# Minibinder design against a Neisseria transferrin-binding protein-like solute binding protein

Target sequence: MQSIGGFYTMLSVDGADNKVINRMGNPDILEVNGQKINLLPQTFDAANGMLSLSDNKIIRAIGTHLQYGHYGFYGSKKENGELNSSLVFYQGLMTPVEAMPQTGSAIYQGNAFYNDVSNINTVGSSLFNVDFSEKSLTGGVYSAEGRFNPVMLQANIAGNRFVYVDGTTKNSMSGIFLGPQAEEMAGRFDHPSEGKSGTFGAAMLKE

Starting binder sequence: SSMEIQLQEAPAQFLIDVPRDLLPDLVREIKAHGFEAHILGTYDDNDDIVRIVANRTDDPNDAEIMRRIVERFNRER

Predicted complex (target, then binder):
């Protein structure tokens, strides 16, 4: 069992339920209300680093390219094909707070899932400039094929996590640094002012 | 025993873990001092602990104010 951190939002007929993950466990398993959910099926196409599988009961859209964690979407369907419940999440092996860089900056690059009225878990890219001295980051989620407009993001680093909430729009993002030396990051955003949301995962670019 | 309120300071925001039974009183107090609070969620294995974020204000003393509020709530439990 390993120390894992993360977050999920569960949407169901009973509304939304937001949970902070901070427990001993397996980063490949999401635990929700006593149920264990295997994020990775027995076989999947690892070549893309982005898993997207749907059948008549389950939808998975999960980032699989990170070494230390996962992010994405897991949903169950009703008989009529509508969603019964859904989970938007990020989870992984958090960087110890004492191992977090305190100076310098780095670029993190990776992938994302993007959602709006016309996009359901549409694959995009992510790019962040992280300033460990200022404890801030800026970046965004992008579509190479123009399926959605760039989503501009910012946050502040608090220990091994990052968080931002706009007091006026209620647009927000949160996430965690992953790996023994902050090699990766994963998170989510929710921009209710524009009806946009997503998850992302990115790895530090090495020189 | 009840967990103490935990405060983590960041450049633009405060991250606060607060026992559920203290949440209404804490939110009311910090709003009275000009902070906006946003509930991030509860802990996966402990629904009695709520994580919130509060944005910093334009008051240069806001960190000291927040620390004093949290210390008072922890003392009075």
């Amino acid at each position: 069992m390993q120390s894992i951190g993360g977050f999920y939002t569960m949407l169901s007929v009973d509304g939304a339920d937001n949970k902070v993950i901070n427990r001993m466990g397996n980063p490949d398993i999401l635990e929700v209300n006593g149920q264990k959910i295997n994020l990775l099926p027995q076989t999947f196409d690892a070549a893309n680093g982005m898993l997207s599988l749907s059948d008549n009961k389950i939808i998975r859209a999960i980032g699989t390219h990170l070494q230390y964690g996962h992010y994405g979407f897991y949903g169950s369907k009703k008989e009529n094909g509508e969603l019964n419940s859904s989970l938007v999440f990020y989870q992984g092996l958090m960087t110890p707070v004492e191992a977090m860089p305190q100076t310098g900056s780095a670029i993190y690059q990776g992938n994302a899932f993007y959602n709006d009225v016309s996009n359901i878990n549409t694959v995009g890219s992510s790019l962040f400039n992280v300033d460990f001295s200022e404890k801030s980051l800026t970046g965004g989620v992008y579509s190479a094929e123009g399926r959605f407009n760039p989503v501009m993001l910012q946050a502040n680093i608090a220990g091994n996590r990052f968080v931002y909430v706009d007091g006026t729009t209620k647009n927000s993002m949160s996430g965690i640094f992953l790996g023994p030396q902050a090699e990766e990051m994963a998170g989510r955003f929710d921009h209710p002012s524009e009806g946009k949301s997503g998850t992302f995962g990115a790895a530090m670019l090495k020189e | 025993s009840s967990m103490e309120i935990q405060l983590q300071e960041a450049p633009a925001q405060f991250l606060i873990d607060v026992p559920r039974d203290l949440l209404p009183d804490l939110v009311r107090e910090i709003k009275a001092h000009g902070f906006e609070a946003h509930i991030l969620g509860t802990y996966d294995d402990n629904d009695d602990i709520v994580r919130i974020v509060a944005n910093r204000t334009d008051d240069p003393n806001d960190a000291e104010i927040m620390r004093r509020i949290v210390e008072r709530f922890n003392r009075e439990r």

None of these binders was made or assayed; all structures and effects on binding are predictions.

## Binder strands 2 and 3 and the nearby loops

The first mutant had histidine in place of Gln13, serine in place of Gly41 and tryptophan in place of Tyr43. Predicted binding was reduced. Neither it nor the starting design could be placed reliably on the target, so contacts offered no explanation. The start remained the current lead.

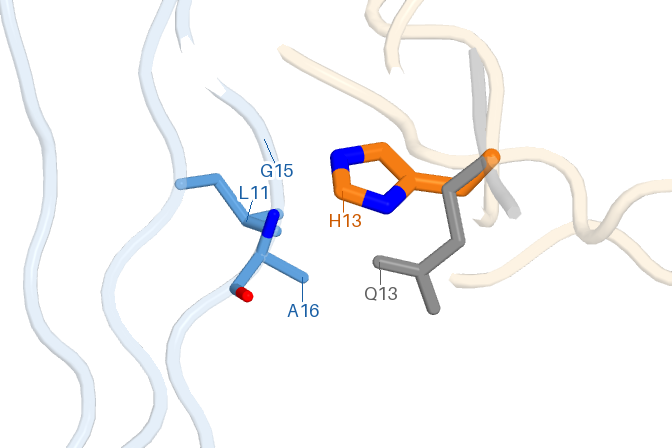
Histidine (orange) in place of Gln13 (gray), with target Leu11, Gly15 and Ala16 (blue) and the old binder overlaid on the new pose. Throughout, dashed lines are the polar contacts of just the one model drawn; a bond that most other predictions lack is treated as absent in the text.

Glutamate in place of Pro11, valine in place of Glu36 and glutamate in place of Asp44 ranked lower than the start. These loop edits left the binding mode unresolved.

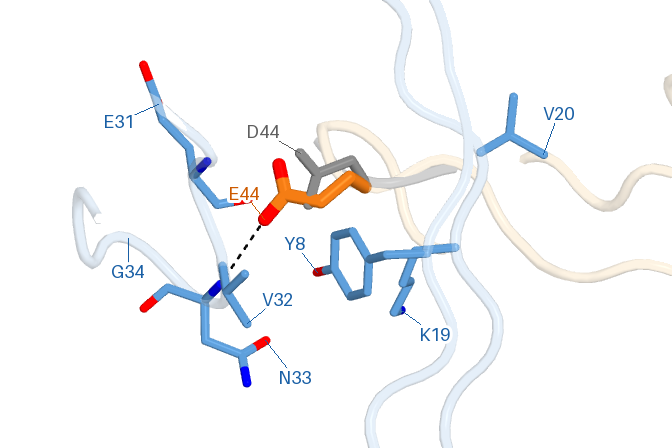
Glutamate in place of Asp44, near target Tyr8, Lys19 and Val20.

Leucine in place of Gln13, with lysine in place of Gly41, was predicted to impair binding. Without a dependable model of the complex, neither strand edit could be singled out.

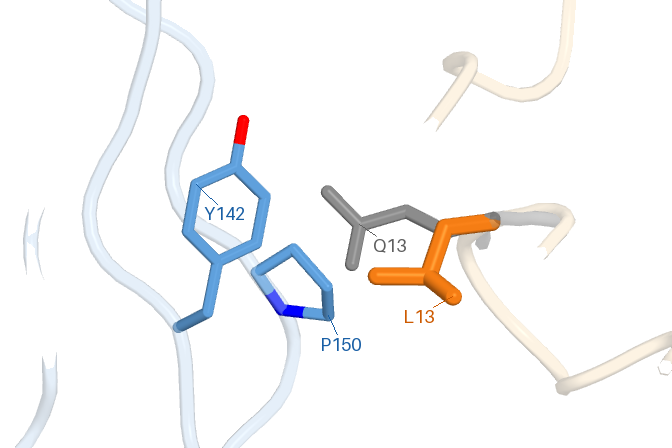
Leucine in place of Gln13, with target Tyr142 and Pro150 and the old binder overlaid on the new pose.

With glutamine in place of Ala12 and methionine in place of Thr42, predicted binding was weaker. Longer side chains in this loop and on strand 3 still gave no settled interface.

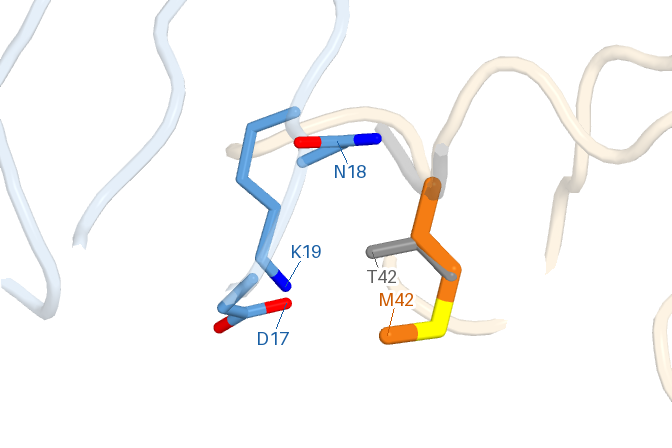
Methionine in place of Thr42, beside target Asp17, Asn18 and Lys19.

Proline in place of Asp47 left predicted binding unchanged. The loop proline only grazed target Lys19, and the edit was not kept.

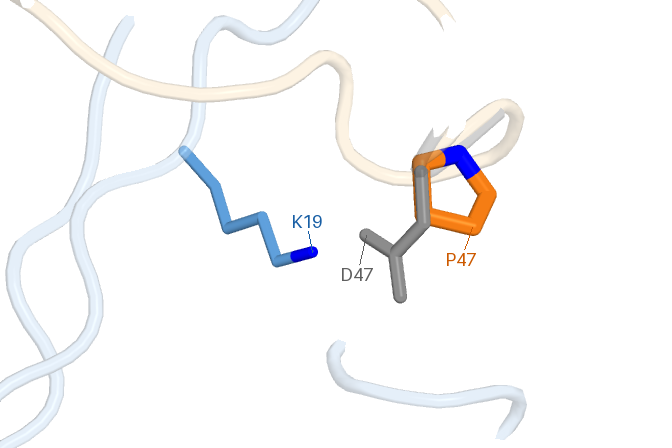
Proline in place of Asp47, beside target Lys19.

Leucine in place of Gln13, with tryptophan in place of Leu15, ranked far higher and became the current lead. The binder now had a defined pose. On strand 2, Trp15 lay against target Ala158, Arg161 and Val163, while Leu13 brushed target Asn156, Ala158 and Val163. A broad indole ring can cover small hydrophobic residues and an arginine's aliphatic stem. Tryptophan was the likelier contributor, given leucine's light contact and its earlier result alongside Lys41, but it was never tried alone.

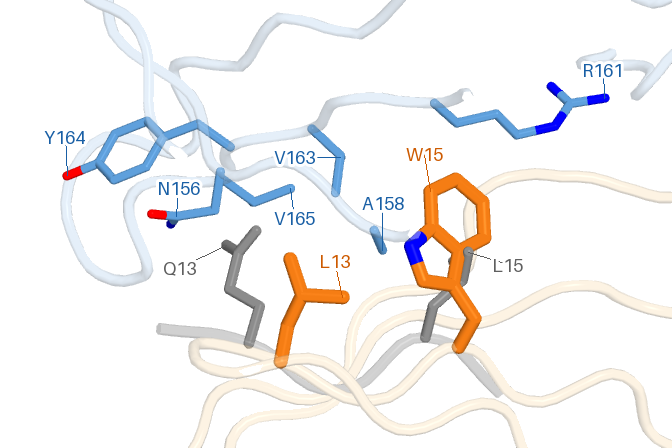
Leucine in place of Gln13 and tryptophan in place of Leu15, with target Asn156, Ala158, Arg161 and Val163.

## The surface around target Val20, Ala158 and Val163

Serine in place of Pro11 and alanine in place of Leu40 were predicted to diminish binding sharply. In the current lead, Pro11 rested on target Lys135 and Leu40 on target Val163; the mutant had no reliable placement. A looser loop, lost hydrophobic bulk or both may have been responsible.

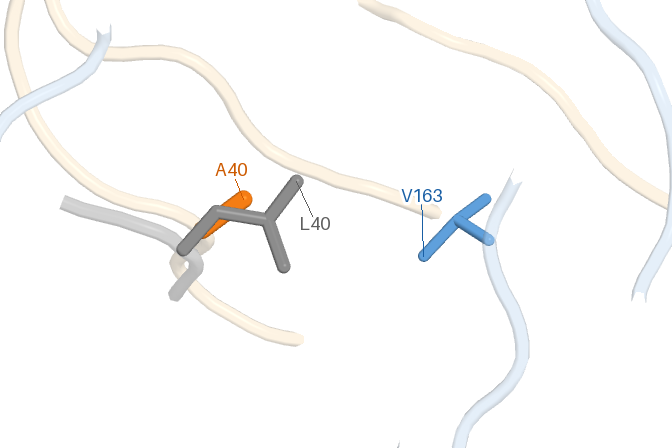
Alanine in place of Leu40, opposite target Val163.

A mutant with glutamate in place of Gln8, glutamine in place of Ala10 and phenylalanine in place of Tyr43 ranked lower. Position 8 lost its faint contact with target Ala158 and Gly159, position 10 stayed on Ala158, and the ring at 43 reached target Asn22 as well as Val20. These small shifts did not clearly explain the decline.

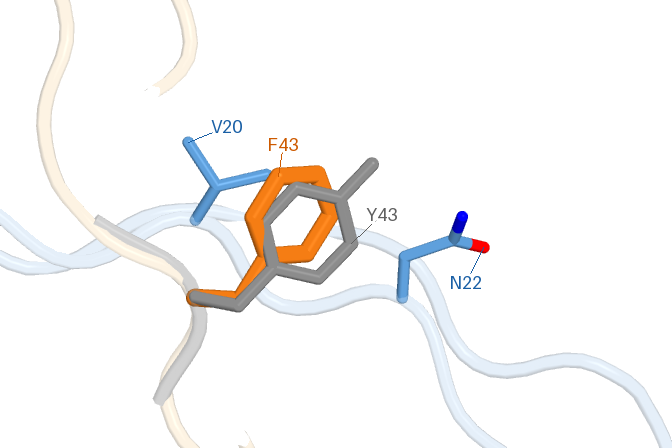
Phenylalanine in place of Tyr43, beside target Val20 and Asn22.

With phenylalanine in place of His38 and histidine in place of Tyr43, predicted binding was much weaker. These strand 3 positions had contacted target Val165 and Val20, respectively, and the pose now became uncertain. A bulkier ring may have fitted poorly at 38, or a smaller, more polar one at 43.

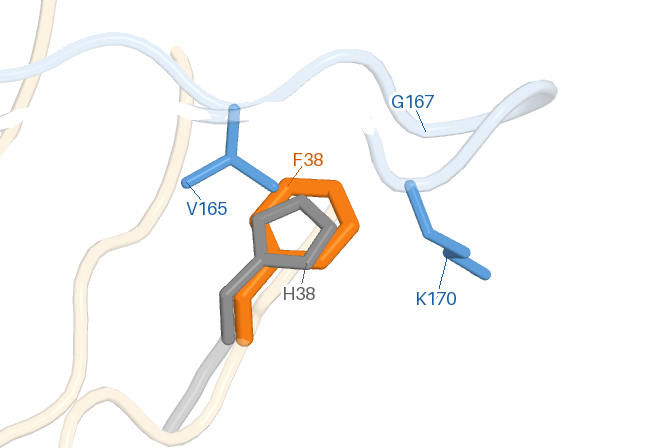
Phenylalanine in place of His38, near target Val165, Gly167 and Lys170.

Arginine in place of Ala10, together with serine in place of Arg51, greatly reduced predicted binding. Ala10 had sat against target Ala158, and Arg51 against target Val20, close to the like charge of target Arg161. Although serine removed that charge, no trustworthy pose remained. Arginine may have crowded position 10, or serine may have been too short to reach Val20.

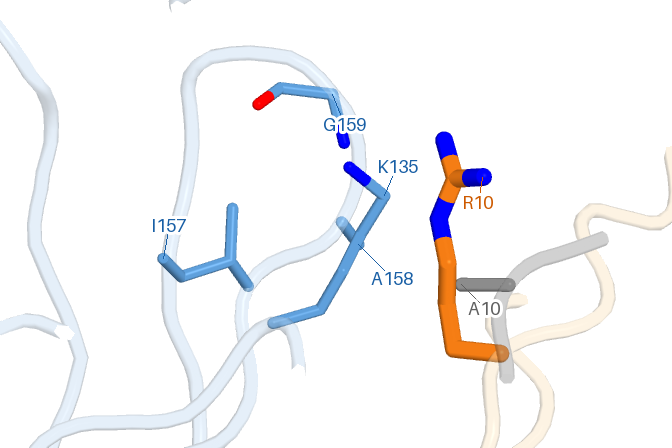
Arginine in place of Ala10, among target Lys135, Ile157, Ala158 and Gly159.

Methionine in place of Phe35, valine in place of Thr42 and glutamine in place of Arg51 were predicted to boost binding greatly, and this mutant became the current lead. Gln51 preserved the contact with target Val20 without a positive charge beside target Arg161, a plausible but unisolated source of the gain. Val42, well suited to a strand, kept the backbone hydrogen bonds with target Asn18 and Val20 but gave up threonine's bond to target Lys19. Position 35 made no lasting target contact before or after, and binder Asp44 and Asp45 stopped packing against target Arg23.

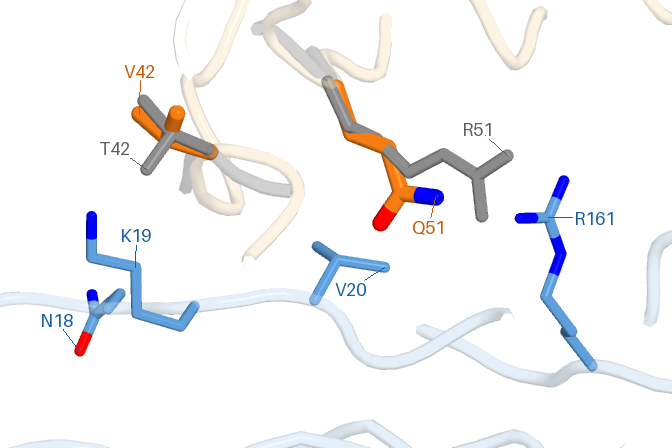
Valine in place of Thr42 and glutamine in place of Arg51, with target Asn18, Lys19, Val20 and Arg161.

## Binder helix 2 and the region around target Val165

Aspartate in place of Arg68 made no appreciable difference to predicted binding and was set aside. Neither residue on helix 2 engaged the target, which probably explains why reversing the charge mattered little.

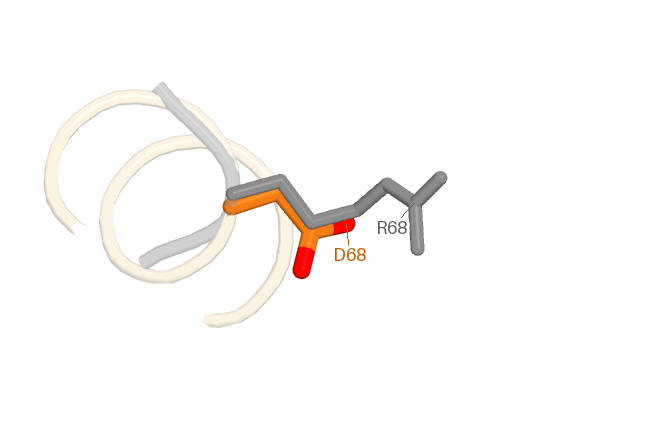
Aspartate in place of Arg68, with no target residue near enough to draw.

Aspartate in place of Gln8, with valine in place of His38, was predicted to impair binding. The hydrogen bond from Gln8 to target Arg161 gave way to a glancing contact, while Val38 stayed against target Val165. New packing of binder Leu13 on target Asn156 and Val163, and of Trp15 on target Phe162, did not compensate. The lost bond may have mattered, but either edit could have been responsible.

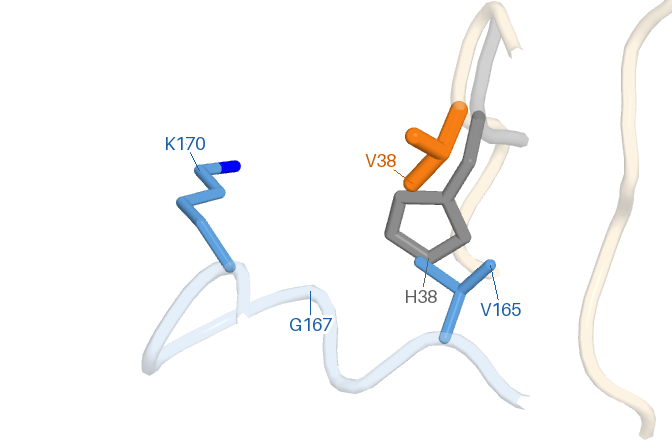
Valine in place of His38, near target Val165, Gly167 and Lys170.

Threonine in place of His38 improved predicted binding and was carried into the current lead. It retained the contact with target Val165 and added a hydrogen bond to target Lys170. That suggested a role for its hydroxyl, which valine and phenylalanine lack, though both had been tried only alongside other edits. Elsewhere, binder Ala10 shifted from target Ala158 to Asn156, and binder Ala12 exchanged packing on Asn156 for a backbone hydrogen bond to it.

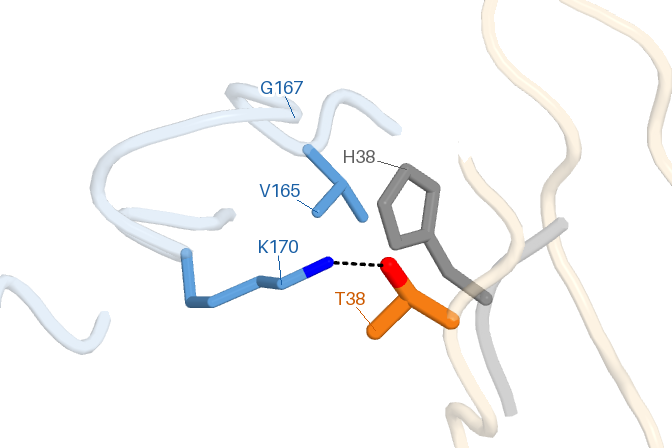
Threonine in place of His38, near target Val165, Gly167 and Lys170.

## The binder's sheet and target Asn156 to Val163

Isoleucine in place of Ala12, tyrosine in place of Trp15 and phenylalanine in place of Leu40 ranked far lower. Ala12 had bonded to target Asn156, and Trp15 had covered target Ala158, Arg161, Phe162 and Val163. Leu40 had also touched Val163 and made a backbone hydrogen bond to target Asn18. The mutant no longer docked convincingly, perhaps because tyrosine covered less surface or the larger residues at 12 and 40 crowded the interface.

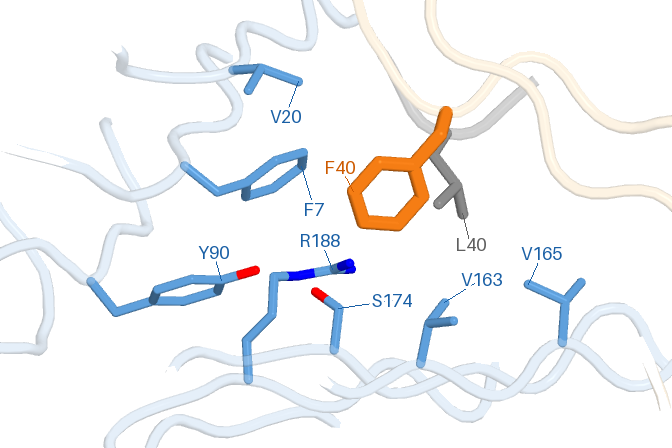
Phenylalanine in place of Leu40, with target residues including Phe7, Val20, Val163 and Val165.

With leucine in place of Ala10, predicted binding was unchanged and the current lead stood. Leucine reached target Ala158 in addition to Asn156. Possibly offsetting this, binder Gln8 lost its packing on target Ala158, Leu13 its packing on target Val163, and Asp44 its salt bridge with target Arg23.

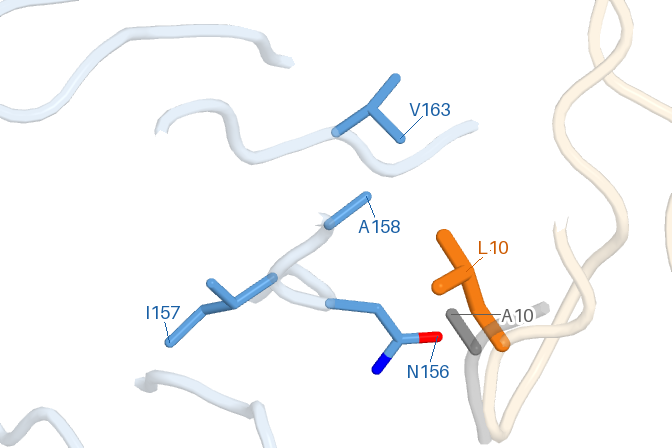
Leucine in place of Ala10, among target Asn156, Ile157, Ala158 and Val163.

Isoleucine in place of Val50 ranked about level with the current lead and was not adopted. Neither strand 4 residue made steady contact with the target. The salt bridge between binder Asp44 and target Arg23 disappeared again, at no evident cost.

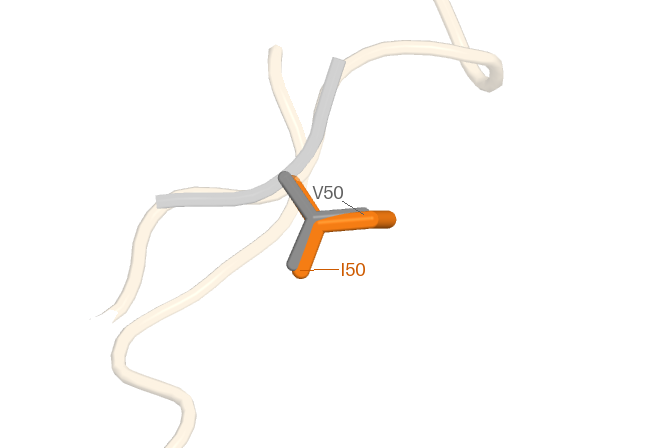
Isoleucine in place of Val50, with no target residue near enough to draw.

## The interface as a whole

The best design was the mutant that introduced Thr38, which also carried Leu13, Trp15, Met35, Val42 and Gln51. Its predicted binding was far stronger than the start's, and its interface was modelled with confidence.

Final binder sequence: SSMEIQLQEAPALFWIDVPRDLLPDLVREIKAHGMEATILGVYDDNDDIVQIVANRTDDPNDAEIMRRIVERFNRER

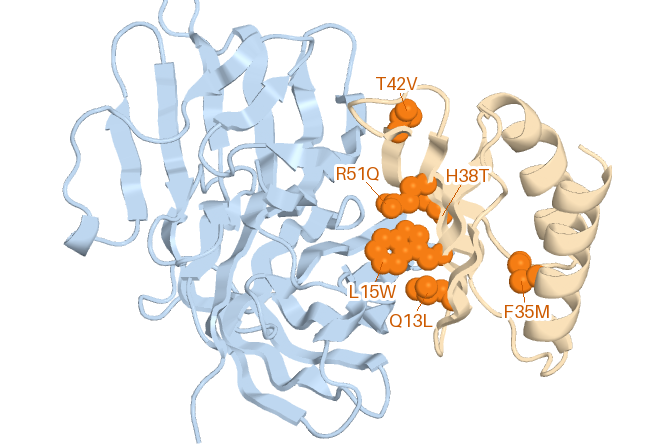
The final complex, with the target pale blue, the binder pale orange and side chains that differ from the start as orange spheres.

The predictions favored a binder that paired strand 3 and the following loop with target Asn18 and Val20, through backbone hydrogen bonds at positions 40, 42 and 44. They also favored hydrophobic cover over target Val163 and its neighbors: a large aromatic at binder position 15, supported by aliphatic Leu13, Leu40 and Val53. Target Val20 was met by aromatic Tyr43 and neutral Gln51, while a small hydroxyl-bearing side chain at 38 served both target Val165 and Lys170.

Around this core, compact binder residues at 10 to 12 met target Asn156. Acidic Glu36, Asp44 and Asp47 formed salt bridges with target Lys170, Arg23 and Lys19, respectively, although the Arg23 bridge appeared dispensable.

The predictions argued against a positive charge near target Arg161, arginine at binder position 10, an acid at 8, and replacing Pro11, Trp15, Leu40 or Tyr43. Each of these cautions came from mutants with several edits, so none was established for a single position.